Minibinder design against an SCF E3 ubiquitin ligase subunit

The target is a subunit of a eukaryotic SCF E3 ubiquitin ligase complex.

Target sequence: MAADNSKLTLMSSDGENVDVERGVAERSVLIKNMVGDLGEDAITEPIPIPNVNAAVLKKVIEWCTHHKDDPEKANEDESDSRKKSTEIDEWDQKFMQVDQEMLFEIILAANYLDIKALLDVGCKTVANMIKGKSPEEIRKTFNIQNDFTPEEEDQIRRENEWAEE

Starting minibinder: GEEDEEEEEERERLRRNVRLLRYMIETIFEVLEDEELDFIFLLQVIRTLFKMVLSEDETDRTIREFIREYLQ

Co-folded model of the target and the binder:
Amino acid sequence: MAADNSKLTLMSSDGENVDVERGVAERSVLIKNMVGDLGEDAITEPIPIPNVNAAVLKKVIEWCTHHKDDPEKANEDESDSRKKSTEIDEWDQKFMQVDQEMLFEIILAANYLDIKALLDVGCKTVANMIKGKSPEEIRKTFNIQNDFTPEEEDQIRRENEWAEE
Amino acid sequence: GEEDEEEEEERERLRRNVRLLRYMIETIFEVLEDEELDFIFLLQVIRTLFKMVLSEDETDRTIREFIREYLQ
């Protein structure tokens, strides 16, 4: 089993096998830990990824392939409380030009696979969709229904106002 | 047993989703102006964005706590 040039086979939630370079796949902390725990003997069988379908998994692999040599600085640590909240490089912006369903599937997959940099780009993409917009514009963007009556809003505000103080 | 493992995997999934919600809320609040959005609206936005994964009362409570923290 060659370590750096070896291929892993990932099995998506819908049963498709997807081949990927080990170094690309290990941008996922989840996969890195699974491979580490299973050792080289386990690399001969597909690694099941039960929460990510093939279409989403391929998008994630595309991102990881592009970023496989990135330094860890793109994953801003929790110790840095002042992040650049909406700056996304040009390649990542194009990568995230997908429909909203895929965007959230990528975010969910990045969270499951523990790919912090991809999760950060996804969350920043959502933040950019909100930035500078009025509440009504945001509701139209995400097809959000305002399903609270004024009475329900008042009740919710009271319940949270006292806890605030 | 296998059933216990499946339940523990579901609990881990929910914990991951709560962490995701916190991260998303923190990221969104970094772009908001102080007076643009209120608690009700933010609750609606976040719940809608994660509706498929926000089926538990604990998750909703966590969203409310985080939004309250950032609106102060």

All structures and effects on binding described here are computed predictions, not measurements.

The first round puts histidine in place of the binder's Gln72. The variant is predicted to bind about as well as the starting design, which remains the working design. The glutamine, at the end of the chain, has no lasting contact, while histidine rests against the target's Trp162, apparently to little benefit.

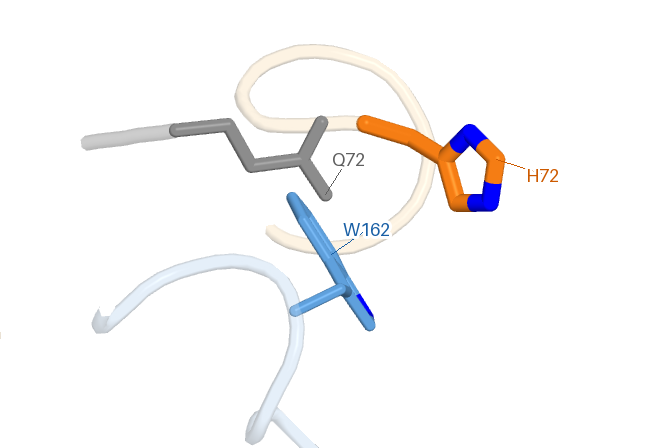
Histidine in place of Gln72 near the target's Trp162, with the old binder overlaid on the new pose, the old side chain gray, the new one orange and target residues blue. Dashes in these pictures mark polar contacts in a single prediction; the text follows the consensus of the predictions, so the two can differ.

Next comes alanine in place of Glu30, in the binder's first helix. By the model's reckoning, this is about as good a binder as the working design, and it is set aside. Alanine gives up the glutamate's contact with the target's Ser85, which therefore seems dispensable.

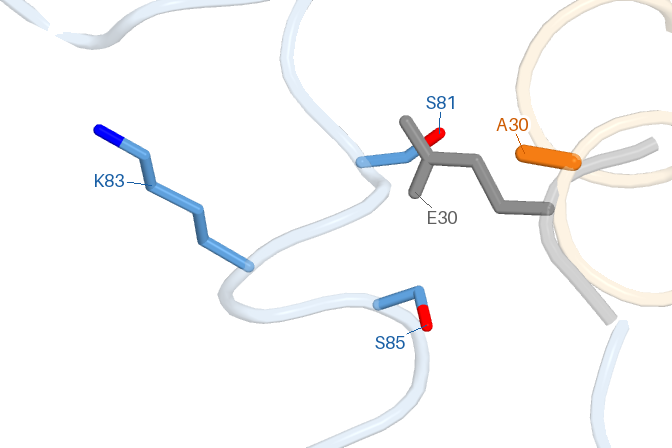
Alanine in place of Glu30, with the target's Ser81, Lys83 and Ser85.

With methionine in place of the binder's Arg16, predicted binding is on par with the working design, so arginine stays. Both residues lie against the target's Tyr112 and make a backbone hydrogen bond to its Asn111, which methionine also packs against. The positive charge appears unnecessary here.

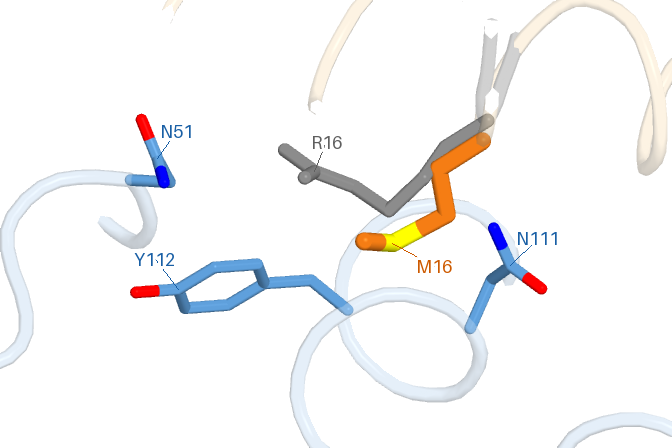
Methionine in place of Arg16, with the target's Asn51, Asn111 and Tyr112.

Isoleucine in place of Phe39, in the binder's second helix, gives a binder expected to be about equally effective, and is not kept. The phenylalanine sits against the target's Ile156 and Asn160, whereas the smaller isoleucine only grazes Arg157 and Asn160. The aromatic packing seems to contribute little.

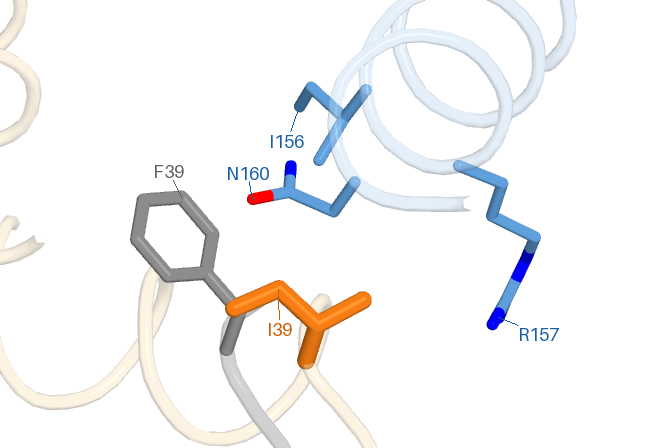
Isoleucine in place of Phe39, with the target's Ile156, Arg157 and Asn160.

The following round combines arginine in place of the binder's Glu12 with glutamate in place of its Phe39. The variant is likely, on prediction, to bind about as well as the working design, and neither change is adopted. Position 12 has no stable contact with either charge. Glutamate at 39 loses the target's Ile156 and just brushes its Asn160, again suggesting a tolerant site.

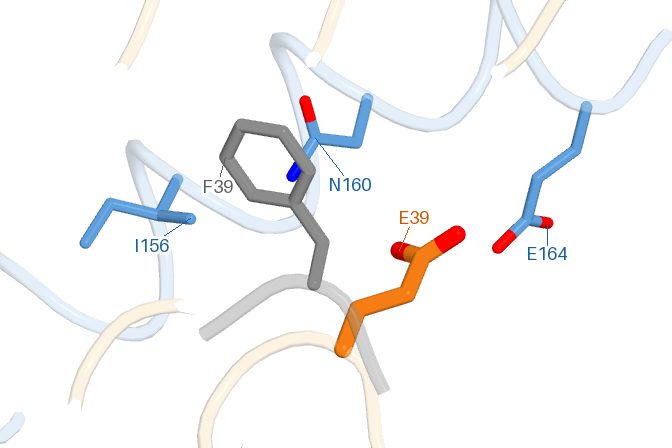
Glutamate in place of Phe39, with the target's Ile156, Asn160 and Glu164.

Aspartate in place of Glu36 shortens an acidic side chain in a binder loop. The model rates it about level with the working design, which stands. Glutamate skims the target's Lys133 and aspartate skims its Pro135, so neither has much hold on the surface.

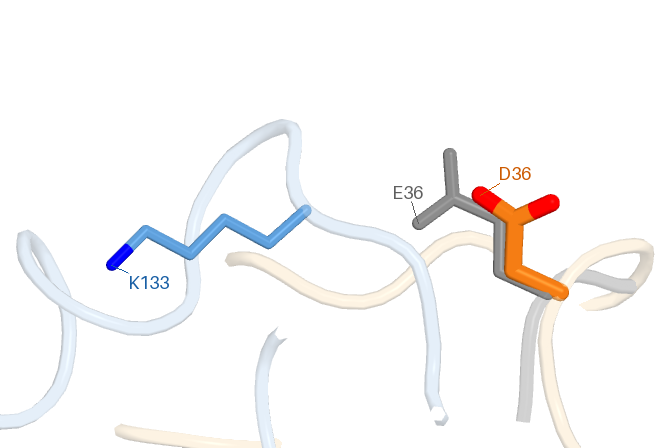
Aspartate in place of Glu36, with the target's Lys133.

Two changes then go into the binder's second helix, valine in place of Phe41 and lysine in place of Thr48. The variant is predicted to show much stronger binding and becomes the working design. Valine meets the same target residues as phenylalanine, Pro135, Ile138 and Arg139, with less bulk. Threonine only lies against the target's Ile144, while lysine keeps that contact, packs against Phe142 and donates a hydrogen bond to the Phe142 backbone.

Elsewhere, the binder's Val31 and Leu32 engage the target's Lys131, and hydrogen bonds from the binder's Arg16 and Arg68 disappear. The lysine's long reach and polar tip offer a plausible explanation for the gain, but this round cannot divide the credit between the two changes.

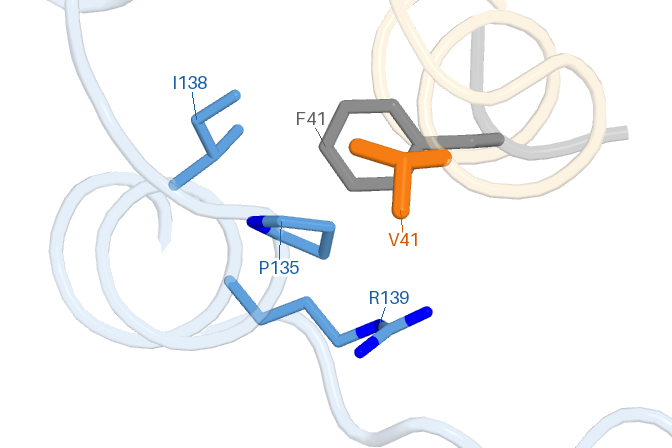
Valine in place of Phe41, with the target's Pro135, Ile138 and Arg139.

Arginine in place of Tyr23, in the binder's first helix, is predicted to be about as effective as the new working design, and is not retained. Tyrosine packs against the target's Lys116, Leu119 and Cys123 and hydrogen bonds to its Asp120. Arginine trades all this for a salt bridge to Asp120, apparently an even exchange.

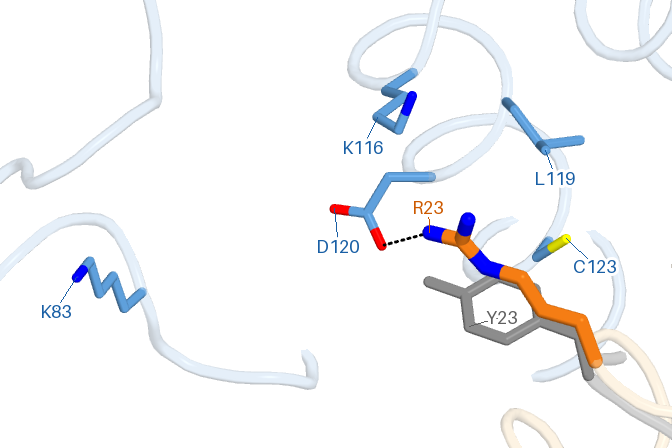
Arginine in place of Tyr23, with the target's Lys83, Lys116, Leu119, Asp120 and Cys123.

Arginine in place of Tyr23 is then paired with tryptophan in place of Tyr70, in the binder's third helix. This variant is expected to bind about as well as the working design, so both tyrosines stay. Neither aromatic residue at 70 settles on the target. This time the arginine rests on the target's Leu119 without the salt bridge, suggesting that the charge pairing is not essential.

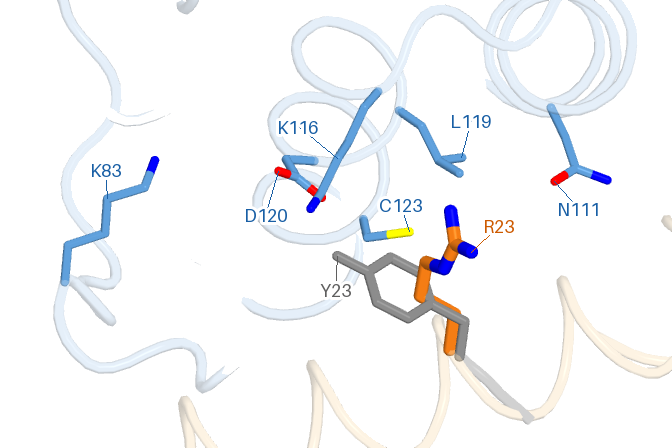
Arginine in place of Tyr23, with the target's Lys83, Asn111, Lys116, Leu119, Asp120 and Cys123.

The next change is histidine in place of Asn17, in the binder's first helix. By the model's reckoning, the variant is a far stronger binder, and it becomes the working design. Both side chains make only glancing contact with the target's Leu108, so the local contacts do not explain the gain.

Further along the helix, the binder's Tyr23 gains a hydrogen bond to the target's Lys116, and the binder's Glu30 meets the target's Lys84. The binder's Ile28 moves from the target's Ile130 to its Val126, and some neighboring packing is lost. Histidine may act indirectly by changing how the helix sits.

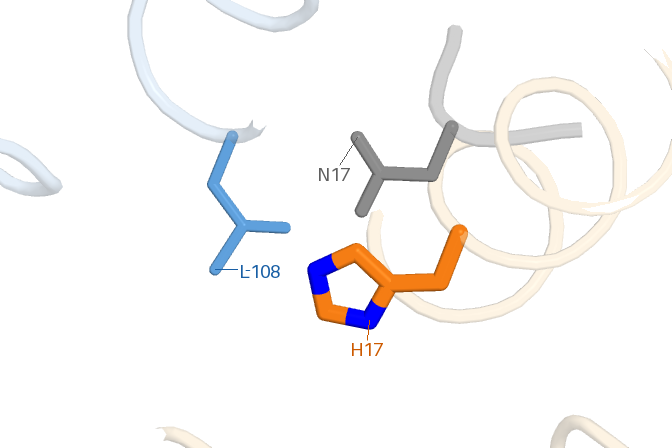
Histidine in place of Asn17, with the target's Leu108.

With valine in place of Ile67, in the binder's third helix, computed binding is on par with the working design, and isoleucine is retained. The shorter valine loses the packing against the target's Ile156 and only brushes its Glu159. A salt bridge appears between the binder's Arg47 and the target's Asp147, with no net advantage.

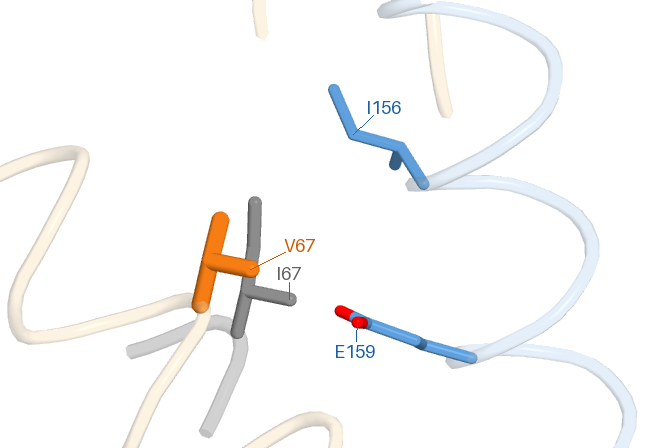
Valine in place of Ile67, with the target's Ile156 and Glu159.

Valine in place of Ile28 together with isoleucine in place of Val31, both in the binder's first helix, gives a binder predicted to be about equally effective. Neither is carried forward. Position 28 keeps the target's Ala127 but loses its Val126. Position 31 keeps the target's Lys84, Thr86 and Lys124 and exchanges Ser85 for Ala127. Moving a methyl group between these similar side chains seems to matter little.

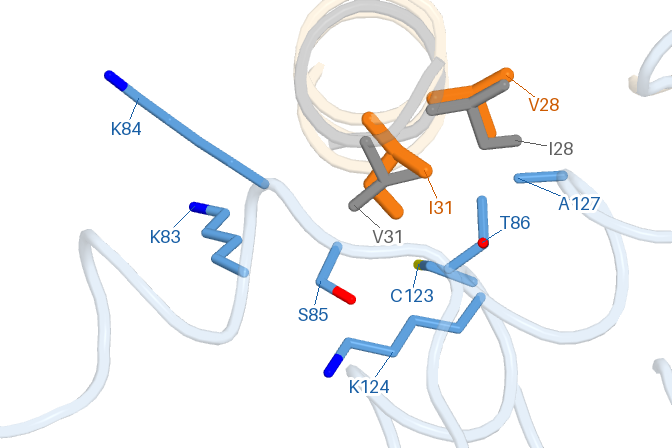
Isoleucine in place of Val31 and valine in place of Ile28, with the target's Lys83, Lys84, Ser85, Thr86, Cys123, Lys124 and Ala127.

Another round introduces asparagine in place of the binder's Val31 and arginine in place of its Leu71. The variant is predicted to bind about as avidly as the working design, which is unchanged. Polar asparagine gives up the valine's packing and only skims the target's Cys123, Lys124 and Ala127. Arginine lies against the target's Glu159, which leucine scarcely reaches. Either both effects are small or they offset each other.

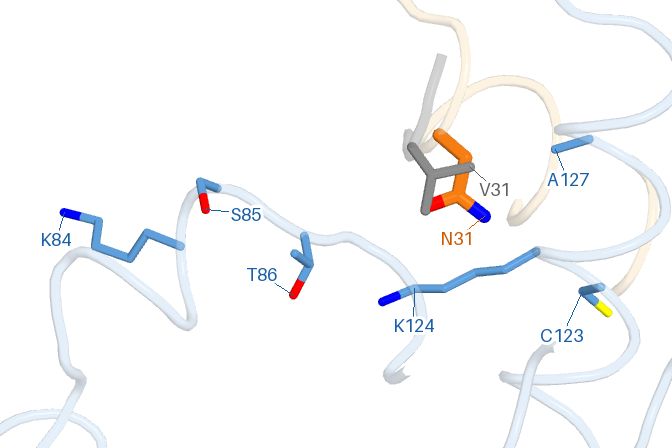
Asparagine in place of Val31, with the target's Lys84, Ser85, Thr86, Cys123, Lys124 and Ala127.

Proline in place of the binder's Leu43 is then combined with asparagine in place of its Leu71. The model makes this a far weaker binder than the working design, and both changes are dropped. Position 43 loses its packing against the target's Phe148, position 71 loses its faint contacts, and the binder shifts on the target. Proline lacks the backbone amide hydrogen that a helix needs, so distortion of the second helix is the likelier cause, though neither change is tested alone.

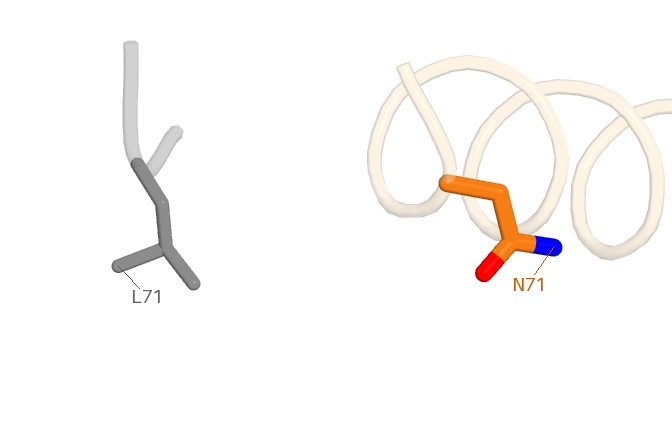
Asparagine in place of Leu71, with the old binder overlaid on the new pose and no target residue near enough to draw.

With phenylalanine in place of the binder's Lys48, predicted binding is much weaker, and lysine stays. In the working design, lysine hydrogen bonds to the backbone of the target's Phe142 and Asn143 and lies along its Ile144. The ring packs against the target's Phe104, Phe142 and Ile144 but cannot make those bonds, and the pose moves. Either the missing polar tip or the added bulk could be responsible.

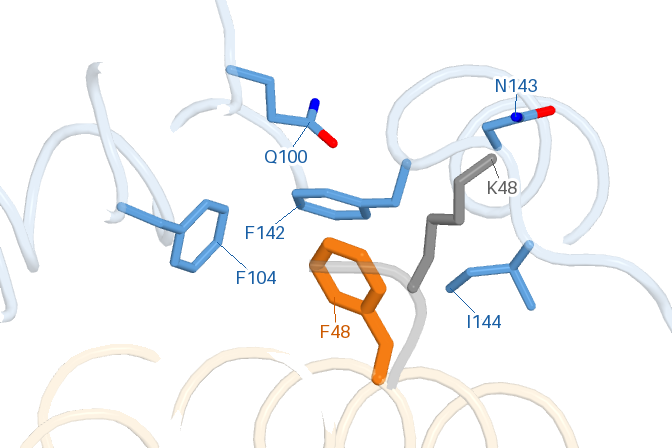
Phenylalanine in place of Lys48, with the target's Gln100, Phe104, Phe142, Asn143 and Ile144.

Methionine in place of the binder's Lys48 is also expected to be a much weaker binder, and is discarded. It touches the same target residues as phenylalanine, again without the backbone hydrogen bonds and with a shifted pose. Because methionine is flexible and close to lysine in size, bulk is an unlikely explanation. The lysine's charged amino group is probably what matters.

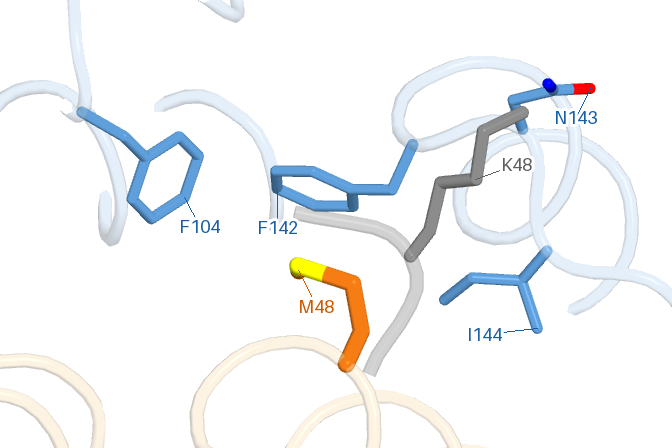
Methionine in place of Lys48, with the target's Phe104, Phe142, Asn143 and Ile144.

The variant with alanine in place of the binder's Val41 is predicted to bind about as well as the working design, which keeps its valine. Valine packs against the target's Pro135 and Ile138, while alanine only grazes Pro135. Filling this spot appears unimportant, so any contribution valine made earlier may have come from removing the phenylalanine ring.

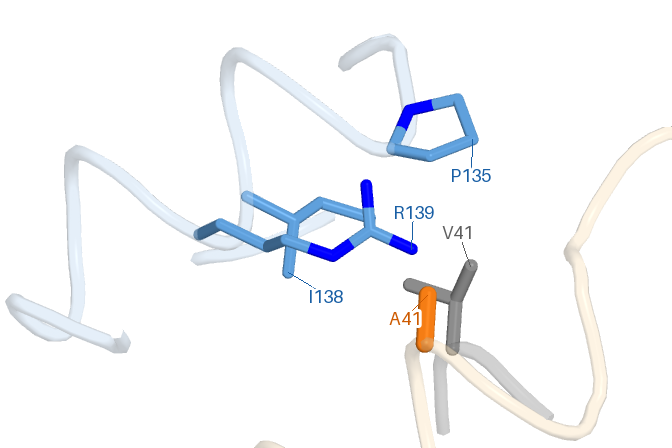
Alanine in place of Val41, with the target's Pro135, Ile138 and Arg139.

Tyrosine in place of the binder's Phe39 is tried with tryptophan in place of Leu54, a binder loop residue. By the model's reckoning, this is a far weaker binder than the working design, and neither change is kept. Tyrosine preserves the packing against the target's Ile156 and Asn160, and tryptophan presses on the target's Leu108, which leucine only brushes. These contacts do not account for the loss. The earlier tolerance at 39 casts suspicion on the bulky tryptophan, but the tyrosine cannot be excluded.

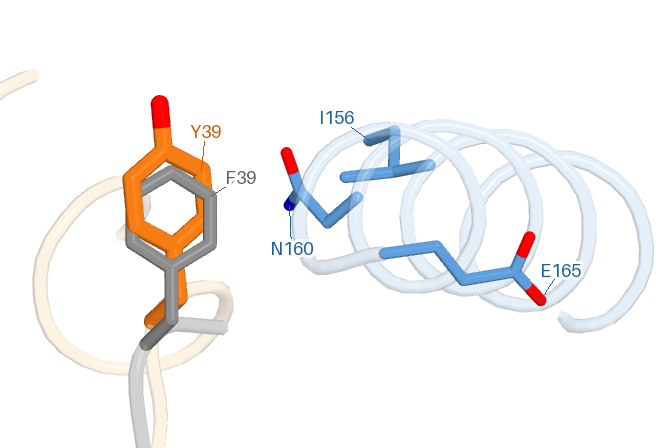
Tyrosine in place of Phe39, with the target's Ile156, Asn160 and Glu165.

Arginine in place of the binder's Leu71 is tried on its own. Its predicted binding is on par with the working design, and it is not adopted. Leucine lightly touches the target's Glu159, Asn160 and Ala163, while arginine packs against Glu159 without forming a salt bridge. Since this change is neutral alone, the asparagine at 31 that accompanied it earlier is probably close to neutral too.

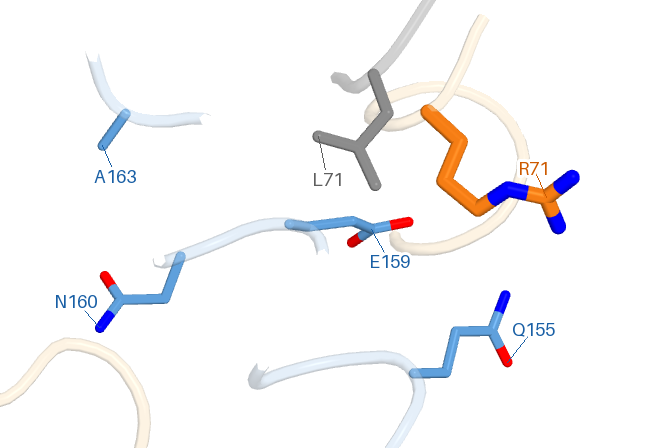
Arginine in place of Leu71, with the target's Gln155, Glu159, Asn160 and Ala163.

The best design overall carries histidine in place of Asn17, valine in place of Phe41 and lysine in place of Thr48. It is predicted to bind far more strongly than the starting design, with a confidently modelled interface.

Final minibinder: GEEDEEEEEERERLRRHVRLLRYMIETIFEVLEDEELDFIVLLQVIRKLFKMVLSEDETDRTIREFIREYLQ

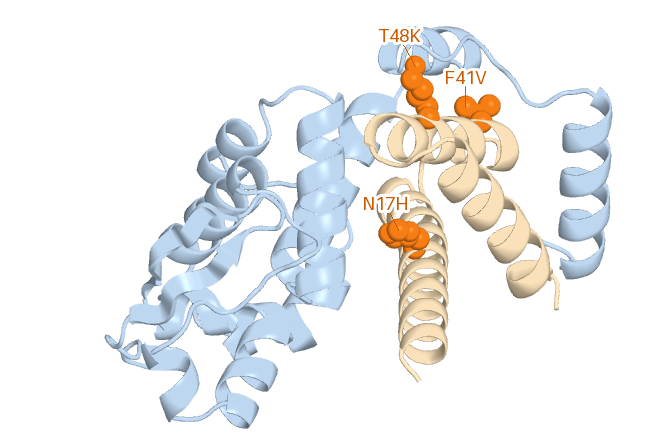
The whole final complex, with the target pale blue, the binder pale orange and the side chains that differ from the start as orange spheres.

The predictions favor a binder that lays two helices on this target's largely hydrophobic surface. In the first, the binder's Leu20, Met24, Ile28 and Leu32 cover a stretch including the target's Ile107, Leu119, Cys123, Val126 and Ile130. In the second, the binder's Val45, Leu49, Phe50 and Val53 gather around the target's Phe104, Leu108 and Phe142. The binder's Ile40 and Leu43 meet the target's Ile156 and Phe148, respectively, and the binder's Gln44 hydrogen bonds to the target's Arg139. Most of these positions are never varied, so the case for keeping them rests on the modelled structure.

The clearest preferences are for lysine at binder position 48, where it can donate hydrogen bonds to the backbone of the target's Phe142 and Asn143, and for histidine over asparagine at 17, for reasons that remain unclear. A small side chain suffices at 41. Binder positions 16, 23, 30, 31, 36, 67, 71 and 72 tolerate at least some substitution, as does 39 with isoleucine or glutamate, and new contacts at these sites bring no clear predicted gain.

The predictions argue against a purely hydrophobic residue at 48, even one that touches more of the target. Proline at 43 and tryptophan at 54 are also best avoided, though each is seen only alongside another change.